Side-chain preferences of a minibinder against a probable nicotinate-nucleotide adenylyltransferase

A helical glutamate sits at the centre of the binding site, a negative charge among leucines and an alanine. The target is a probable nicotinate-nucleotide adenylyltransferase from the Microgenomates group, and the binder is an 87-residue minibinder. All structures and binding effects described here are computed predictions, and none has been measured.

Target sequence: MNITVFGGAFDPPHLGHLAVTRALLEQKLADEVWLLPVKIHAFEKNLSNEQHRLAMLELIHSPQTRIEVAELEQTGVNYTYKTLVALAAKHPEQTFSFVVGSDNLKQFHRWDEYEALIARFPFFIYPRAGYPLEPLYQNMRVIPHVQPVQVSSTQVRERVAAGTSISDLVHPLVERYIQDHTLYVGTAYIDKSSQRSR

Starting binder sequence: NKKKKEEEIKRIKRRVKYIMIPILSPSGGSLEAYSKLADILKNNYLPEKLIRKLIRTFRKKAKKVKDPELRKGLERLVKILKKKRAQ

Computed backbone of the complex, before any changes:
Amino acid sequence: MNITVFGGAFDPPHLGHLAVTRALLEQKLADEVWLLPVKIHAFEKNLSNEQHRLAMLELIHSPQTRIEVAELEQTGVNYTYKTLVALAAKHPEQTFSFVVGSDNLKQFHRWDEYEALIARFPFFIYPRAGYPLEPLYQNMRVIPHVQPVQVSSTQVRERVAAGTSISDLVHPLVERYIQDHTLYVGTAYIDKSSQRSR
Amino acid sequence: NKKKKEEEIKRIKRRVKYIMIPILSPSGGSLEAYSKLADILKNNYLPEKLIRKLIRTFRKKAKKVKDPELRKGLERLVKILKKKRAQ
Repeated sequence: MNITVFGGAFDPPHLGHLAVTRALLEQKLADEVWLLPVKIHAFEKNLSNEQHRLAMLELIHSPQTRIEVAELEQTGVNYTYKTLVALAAKHPEQTFSFVVGSDNLKQFHRWDEYEALIARFPFFIYPRAGYPLEPLYQNMRVIPHVQPVQVSSTQVRERVAAGTSISDLVHPLVERYIQDHTLYVGTAYIDKSSQRSR
Repeated sequence: NKKKKEEEIKRIKRRVKYIMIPILSPSGGSLEAYSKLADILKNNYLPEKLIRKLIRTFRKKAKKVKDPELRKGLERLVKILKKKRAQ
């Protein structure tokens, strides 16, 4: 099968994540999409941030998606090249590609082993509002017919902290989960160090 | 393939673990969350110890839940689990 790996914090998952996943599957650019949550630091006492992200992903995935915890089980820093090499070795019958937003393009050259990464694995780029579709490296393709994604997990978290509705930004089950578990009432608790380990 | 089967069982246990969090929320969860667990149960093997634990958990929760539709949903989950246990 042709598998596209969708790495992200999913903190929380939002309608932009679902739209990109749907576009990949409906256009047959991927047979399955594997949602790959990255490791981040947790500050909560009862349920960890990791547990909440996995619970919300379980609420929204479908038969054509899979939640892949490889990066959560790694010791040390998550690197995309290392993760994809390990997944390809574990699943030799599968073909892997990766999907990222256009917000990753300007700094892509700072990703660990980035030349080997794009030489070996096809990349799909989804447009994100406010971020140009450049530079495009060899083996990168823009996903056709996707409107620029406007929503971000930061926007969701900020609206919750401000007491404003998130119904237009997330799946209803994710909205209910956030409410039930009183998530994101304090903003900016996410450690940005995981974003720099690319 | 013993190693692949063990990995798949571990993955299914993880899915159950994380769908149970919204199911056991103070709000009582949702019928849609119950349906997602039902799909996992119908399509996958589960160890008998996990089946027994889930039955006890859902019977206990069904006594606490005030919404009759959620109570019926929990009772349906118990029926699915009993059917798997008997197999």

The central glutamate is target E58. Binder helix 1 runs past it, reaching from the strand residue R66 to Y177 on another target helix. The following binder loop meets target D180, and binder helix 2 touches target L59 and L173. Every mutation is made in the binder, and each variant is built on and compared with the reference, the best design up to that point.

1. Y18L replaces a helix 1 tyrosine that rests against target Q51 and L54. With this mutation, the binder is predicted to underperform the starting design, which remains the reference. Leucine touches target L54, A55 and E58 but no longer reaches Q51, and binder R14 loses its salt bridge to target E73. The long, polar-tipped ring probably suits this partly polar patch better than a short aliphatic group.

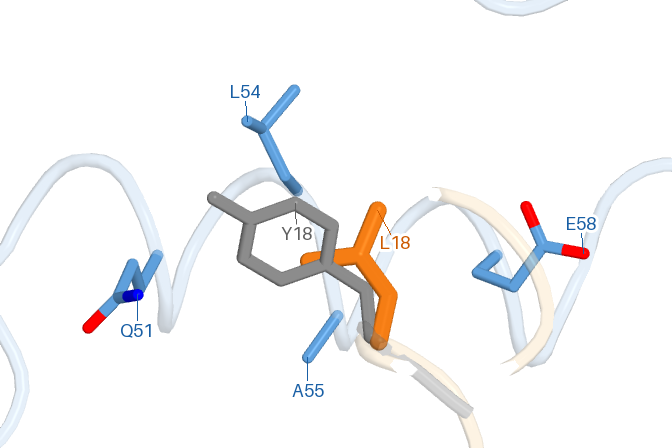
Y18L beside target Q51, L54, A55 and E58, with the old side chain in gray, the new one in orange and target residues in blue. In every panel, a dashed line is a polar contact in that particular model; a bond that most other predictions lack is treated as absent in the text.

2. S25A changes a serine in the loop after helix 1 that touches and hydrogen-bonds to target D180. The predicted verdict is an improved binder, and S25A enters the reference. Alanine stays against D180 without the hydrogen bond, so the contacts do not explain the gain. One possibility is that the bond does not repay the cost of stripping water from the two polar groups.

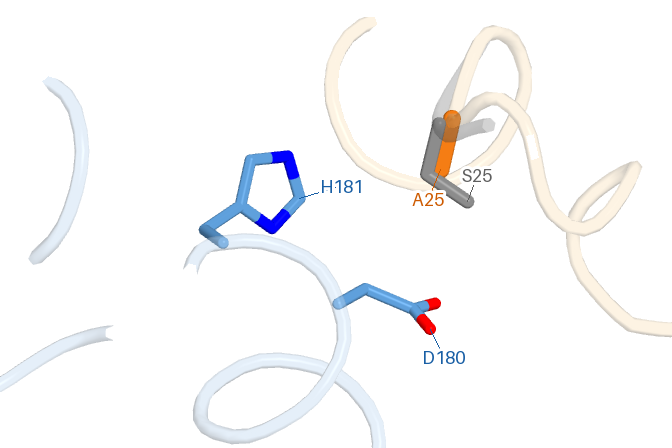
S25A with target D180 and H181.

3. R11K exchanges a helix 1 arginine that lies near the similarly charged target R66. Predicted affinity drops sharply relative to the reference. Lysine is close to both R66 and K90 of the target, while binder K36 gains contact with target L59. Keeping the positive charge and exposing it to another cationic neighbour plausibly adds repulsion.

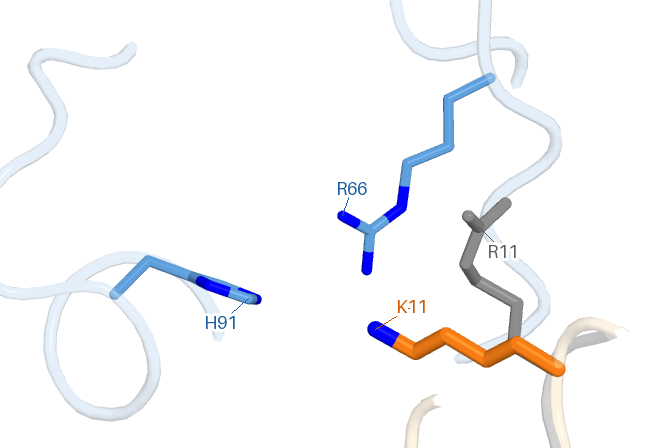
R11K with target R66 and H91.

4. R11W puts a large, neutral ring system in place of the same arginine near target R66. Computed affinity worsens, and the mutation is dropped. Tryptophan lies against R66, an arrangement that can support a cation–π interaction, and binder K36 again gains contact with target L59. Removing the charge and adding an aromatic surface appears insufficient, although the contacts show no clear cause for the loss.

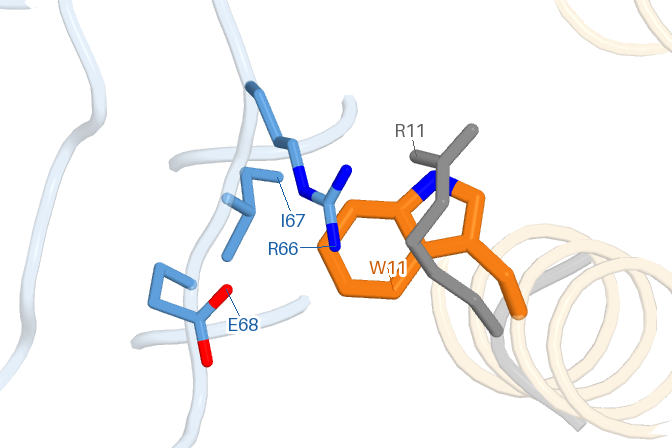
R11W with target R66, I67 and E68.

5. E32F alters a helix 2 glutamate that leans on target L173. If it is introduced, binding is expected to suffer, so the reference keeps E32. Phenylalanine also contacts L173, and binder K4 gains a salt bridge to target E93, but binder K36 loses its hydrogen bond to the backbone of target L59. The ring finds no new partner and may displace helix 2 enough to break that bond.

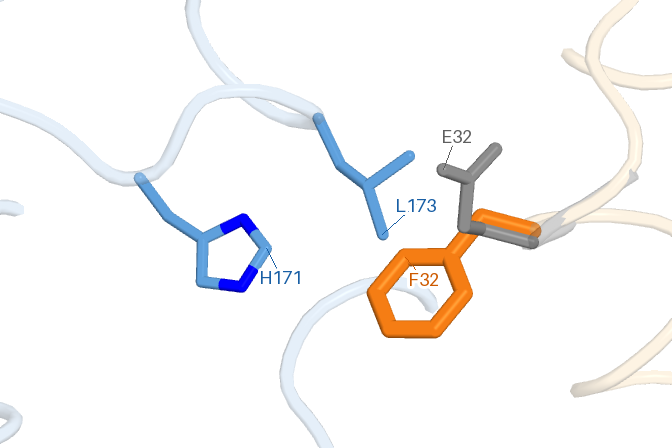
E32F with target H171 and L173.

6. P22F replaces a helix 1 proline that sits against target L59 and Y177. The binder carrying it is predicted to fall far behind the reference. Phenylalanine extends to target L173 and R176 as well, but binder I19 loses target L59, and binder I21 loses target A55 and H181. The larger ring seems to prop the helix away from the surface, gaining its own contacts at its neighbours' expense.

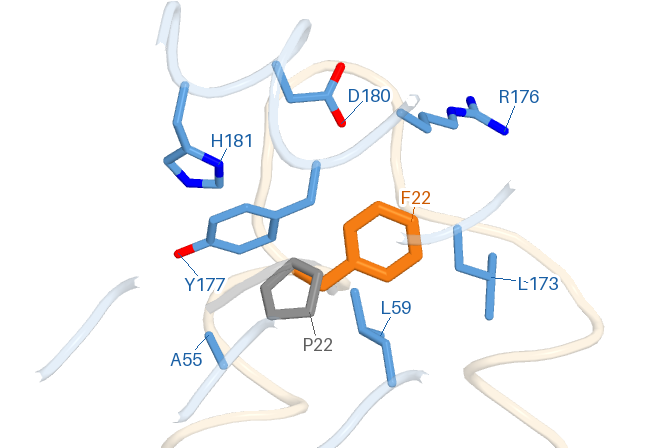
P22F with surrounding target residues, including L59, L173, R176 and Y177.

7. R15K changes the helix 1 arginine that lies across target E58 and H61, forming a salt bridge with the former and a hydrogen bond with the latter. The prediction is a severely impaired binder. The variant cannot be placed reliably on the target, so its contacts are unknown. Positive charge alone is apparently not enough, perhaps because lysine lacks the broad guanidinium group that can engage both residues.

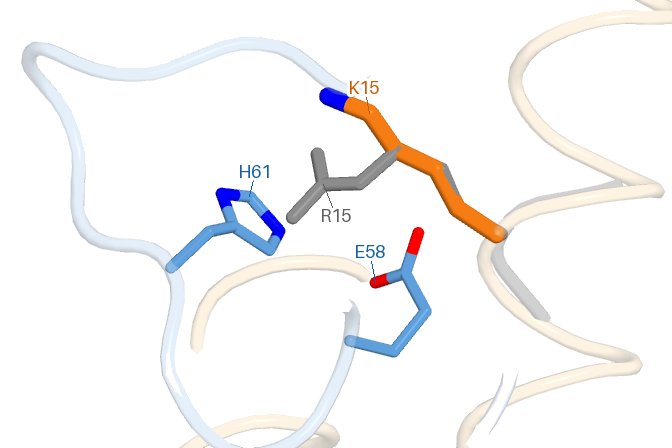
R15K, overlaid on the reference pose, with target E58 and H61.

8. R15Q substitutes a neutral amide for the same arginine at target E58 and H61. Modelled affinity is greatly decreased relative to the reference. Glutamine still touches E58 and hydrogen-bonds to H61, but the salt bridge is gone. Together with the lysine variant, this suggests that position 15 needs both the charge and the shape of arginine, which is retained.

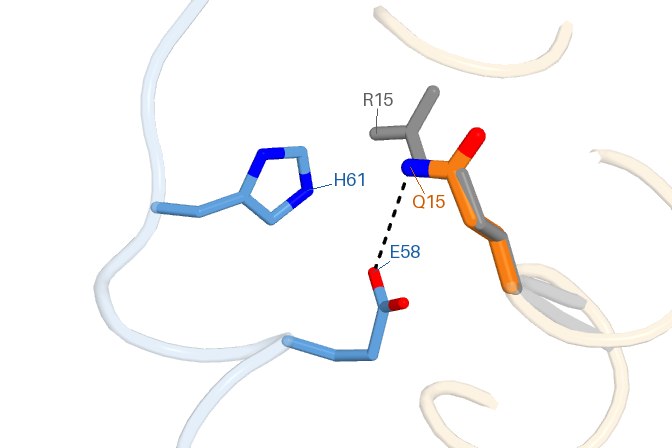
R15Q with target E58 and H61.

9. Y18L, now on the S25A background, again removes the tyrosine that meets target Q51 and L54. Predicted affinity worsens. Leucine once more trades Q51 for A55 and E58. Binder K36 gains contact with target L59 and L173 but loses a hydrogen bond to the backbone of target H61, and binder I21 loses target A55. These secondary changes largely differ from those in variant 1, which points to the tyrosine's own fit as the likely common factor.

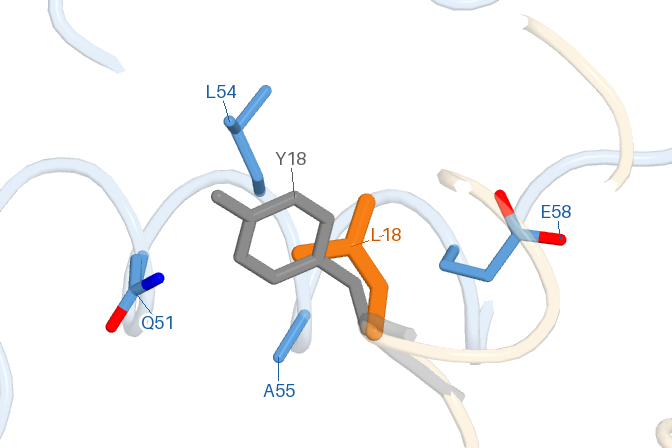
Y18L on the S25A background, with target Q51, L54, A55 and E58.

10. R11Q neutralizes the arginine near target R66 with a smaller, polar side chain. The expected effect on binding is an impairment, and the reference is unchanged. Glutamine only grazes R66. Any relief from repulsion is probably outweighed by having little to offer the target strand in its place.

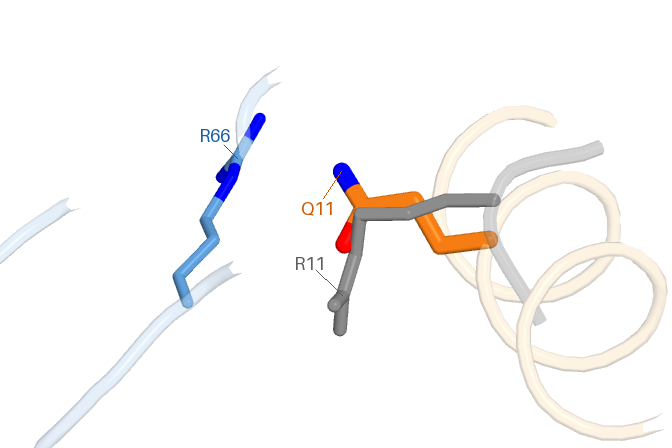
R11Q with target R66.

11. S30P changes a loop serine just before helix 2 that makes only glancing contact with target L173 and R176. With proline present, the binder is predicted to outbind the reference, and S30P is carried forward alongside S25A. The ring settles against L173, and binder K36 gains contact with target L59, while binder A25 moves off target D180. Proline plausibly supplies a compact nonpolar partner for the leucine and also stiffens the loop.

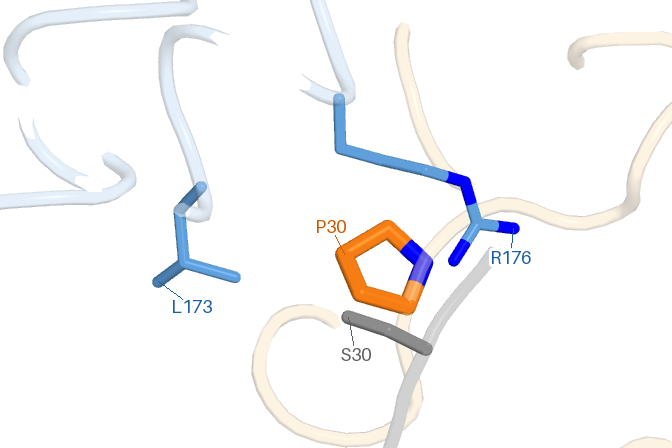
S30P with target L173 and R176.

12. A25Y enlarges the loop alanine, which in the current reference just brushes target H181. The computed verdict is a much poorer binder, so A25 stays. The new residue forms a hydrogen bond to H181 through its backbone, but the ring gains no packing partner. Since alanine also outperforms serine here, the position seems to prefer a small, nonpolar group.

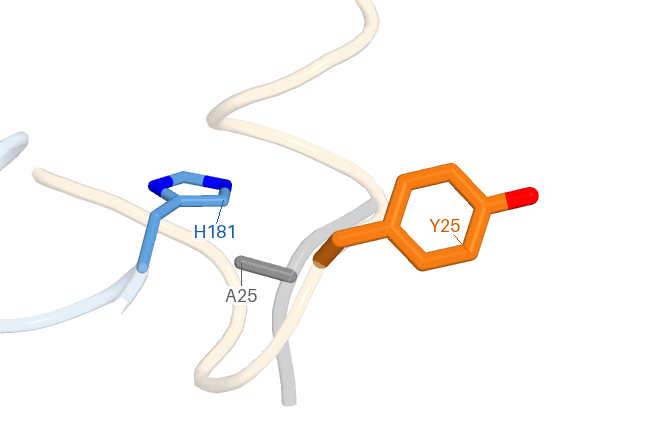
A25Y with target H181.

13. G29W replaces a loop glycine whose backbone hydrogen-bonds to target R176. Predicted affinity falls far below that of the reference. Tryptophan makes only marginal contact with R176, the backbone hydrogen bond passes to binder G28, and binder I21 loses target A55. Glycine can adopt backbone angles that are costly for other residues, so the bulky replacement probably forces the loop to rearrange.

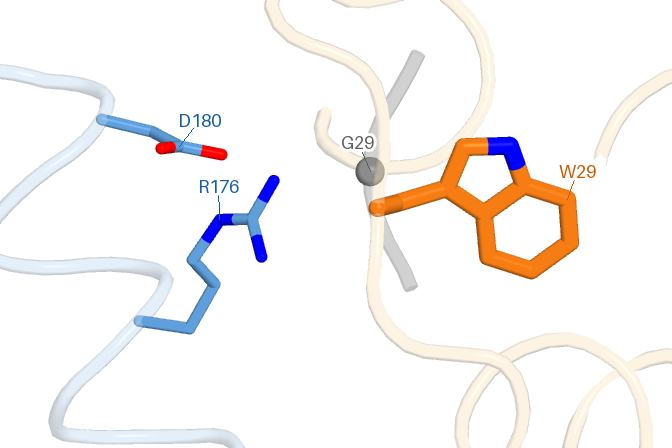
G29W with target R176 and D180.

14. R11Y exchanges the helix 1 arginine, which in this reference presses against target R66 despite their shared charge. Computed affinity improves, and R11Y joins S25A and S30P. Tyrosine lies against R66 and hydrogen-bonds to the backbone of target I67, while binder E8 gains a salt bridge to R66. Neither neutrality nor aromaticity suffices in the earlier variants, so the likely advantage is a ring that also places a hydroxyl at the target strand. Those variants lack S30P, however, so the comparison is not exact.

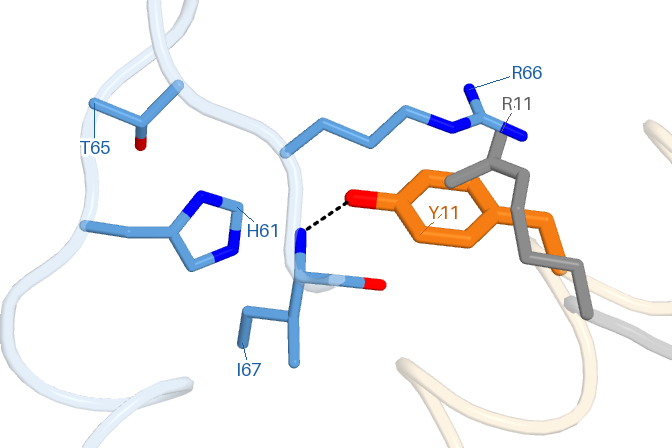
R11Y with target H61, T65, R66 and I67.

15. E75Y changes a helix 4 glutamate that has no consistent contact with the target. If it is introduced, predicted binding stays about the same, and it is not adopted. Tyrosine finds no lasting partner either, presumably because this position lies away from the interface.

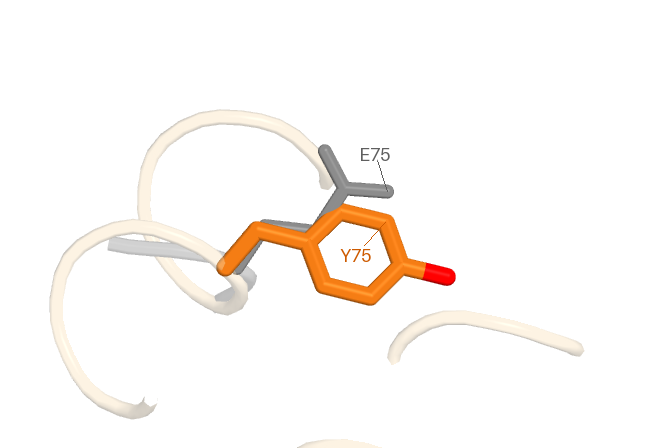
E75Y, with no target residue close enough to be drawn.

16. E69K reverses the charge of another helix 4 residue that stays clear of the target. The variant is expected to track the reference closely, and binder E69 is kept. Lysine likewise remains out of contact, suggesting that charge this far from the site has little influence.

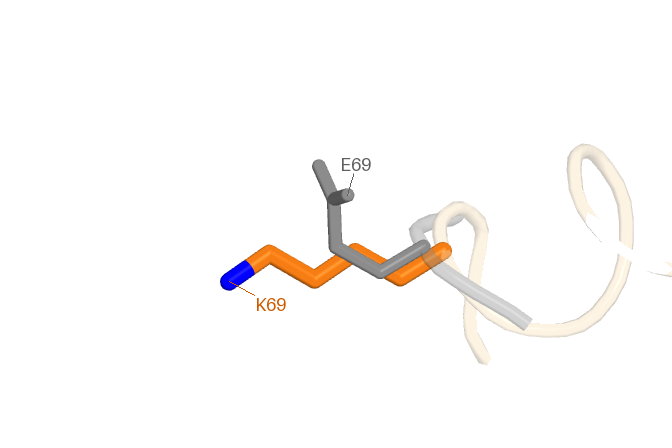
E69K, with no target residue close enough to be drawn.

17. K13A shortens a helix 1 lysine that does not regularly engage the target. The prediction is an equivalent binder, and the reference stands. Alanine is also uninvolved. Elsewhere, binder Y11 gains a hydrogen bond to target H61 and binder R15 gains packing against it, while binder K10 loses a salt bridge to target E73. These shifts may offset one another or simply be too small to matter.

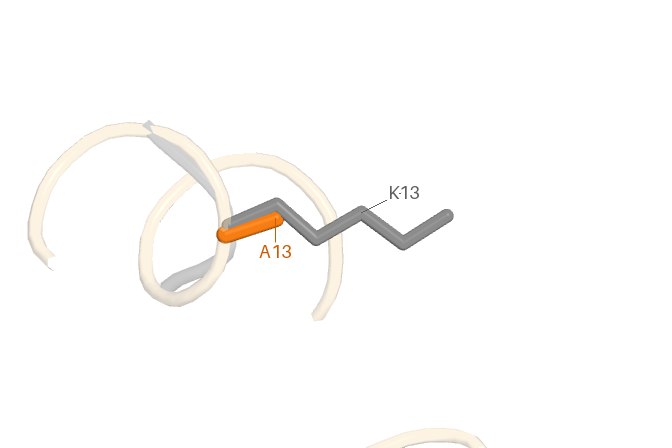
K13A, with no target residue close enough to be drawn.

The best design overall is R11Y+S25A+S30P. It is predicted to bind far better than the starting design, and its interface is modelled with confidence.

Final binder sequence: NKKKKEEEIKYIKRRVKYIMIPILAPSGGPLEAYSKLADILKNNYLPEKLIRKLIRTFRKKAKKVKDPELRKGLERLVKILKKKRAQ

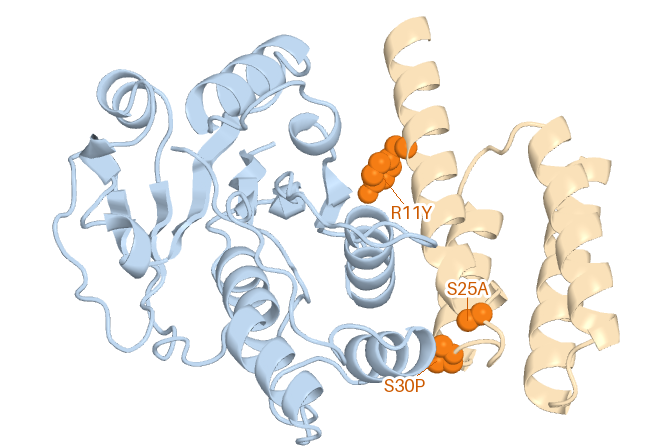
The final complex, with the target in pale blue, the binder in pale orange and the side chains changed by R11Y+S25A+S30P as orange spheres.

The predictions favor an interface carried by binder helix 1. Position 15 needs arginine to pair with target E58 and hydrogen-bond to H61, and neither lysine nor glutamine substitutes. Position 11 does best with tyrosine, which meets target R66 and the I67 backbone, whereas lysine, glutamine and tryptophan all fall short of the original arginine. Position 18 prefers tyrosine to leucine over target Q51 and L54. Binder I19, I21 and P22 cover the nonpolar patch formed by target A55, L59 and Y177, where a bulky ring at position 22 should be avoided. Binder K4, E7, E8 and K10 add peripheral salt bridges to target E93, K90, R66 and E73, respectively, although their individual value is untested.

Beyond helix 1, the predictions favor a loop of compact residues: alanine at 25, glycine at 29 for the backbone bond to target R176, and proline at 30 against target L173. Binder S27 and K36 supply hydrogen bonds to target D180 and the L59 backbone. Large aromatic side chains are disfavored at binder positions 25, 29 and 32, while the mutations tried at the noncontacting positions 13, 69 and 75 make little predicted difference.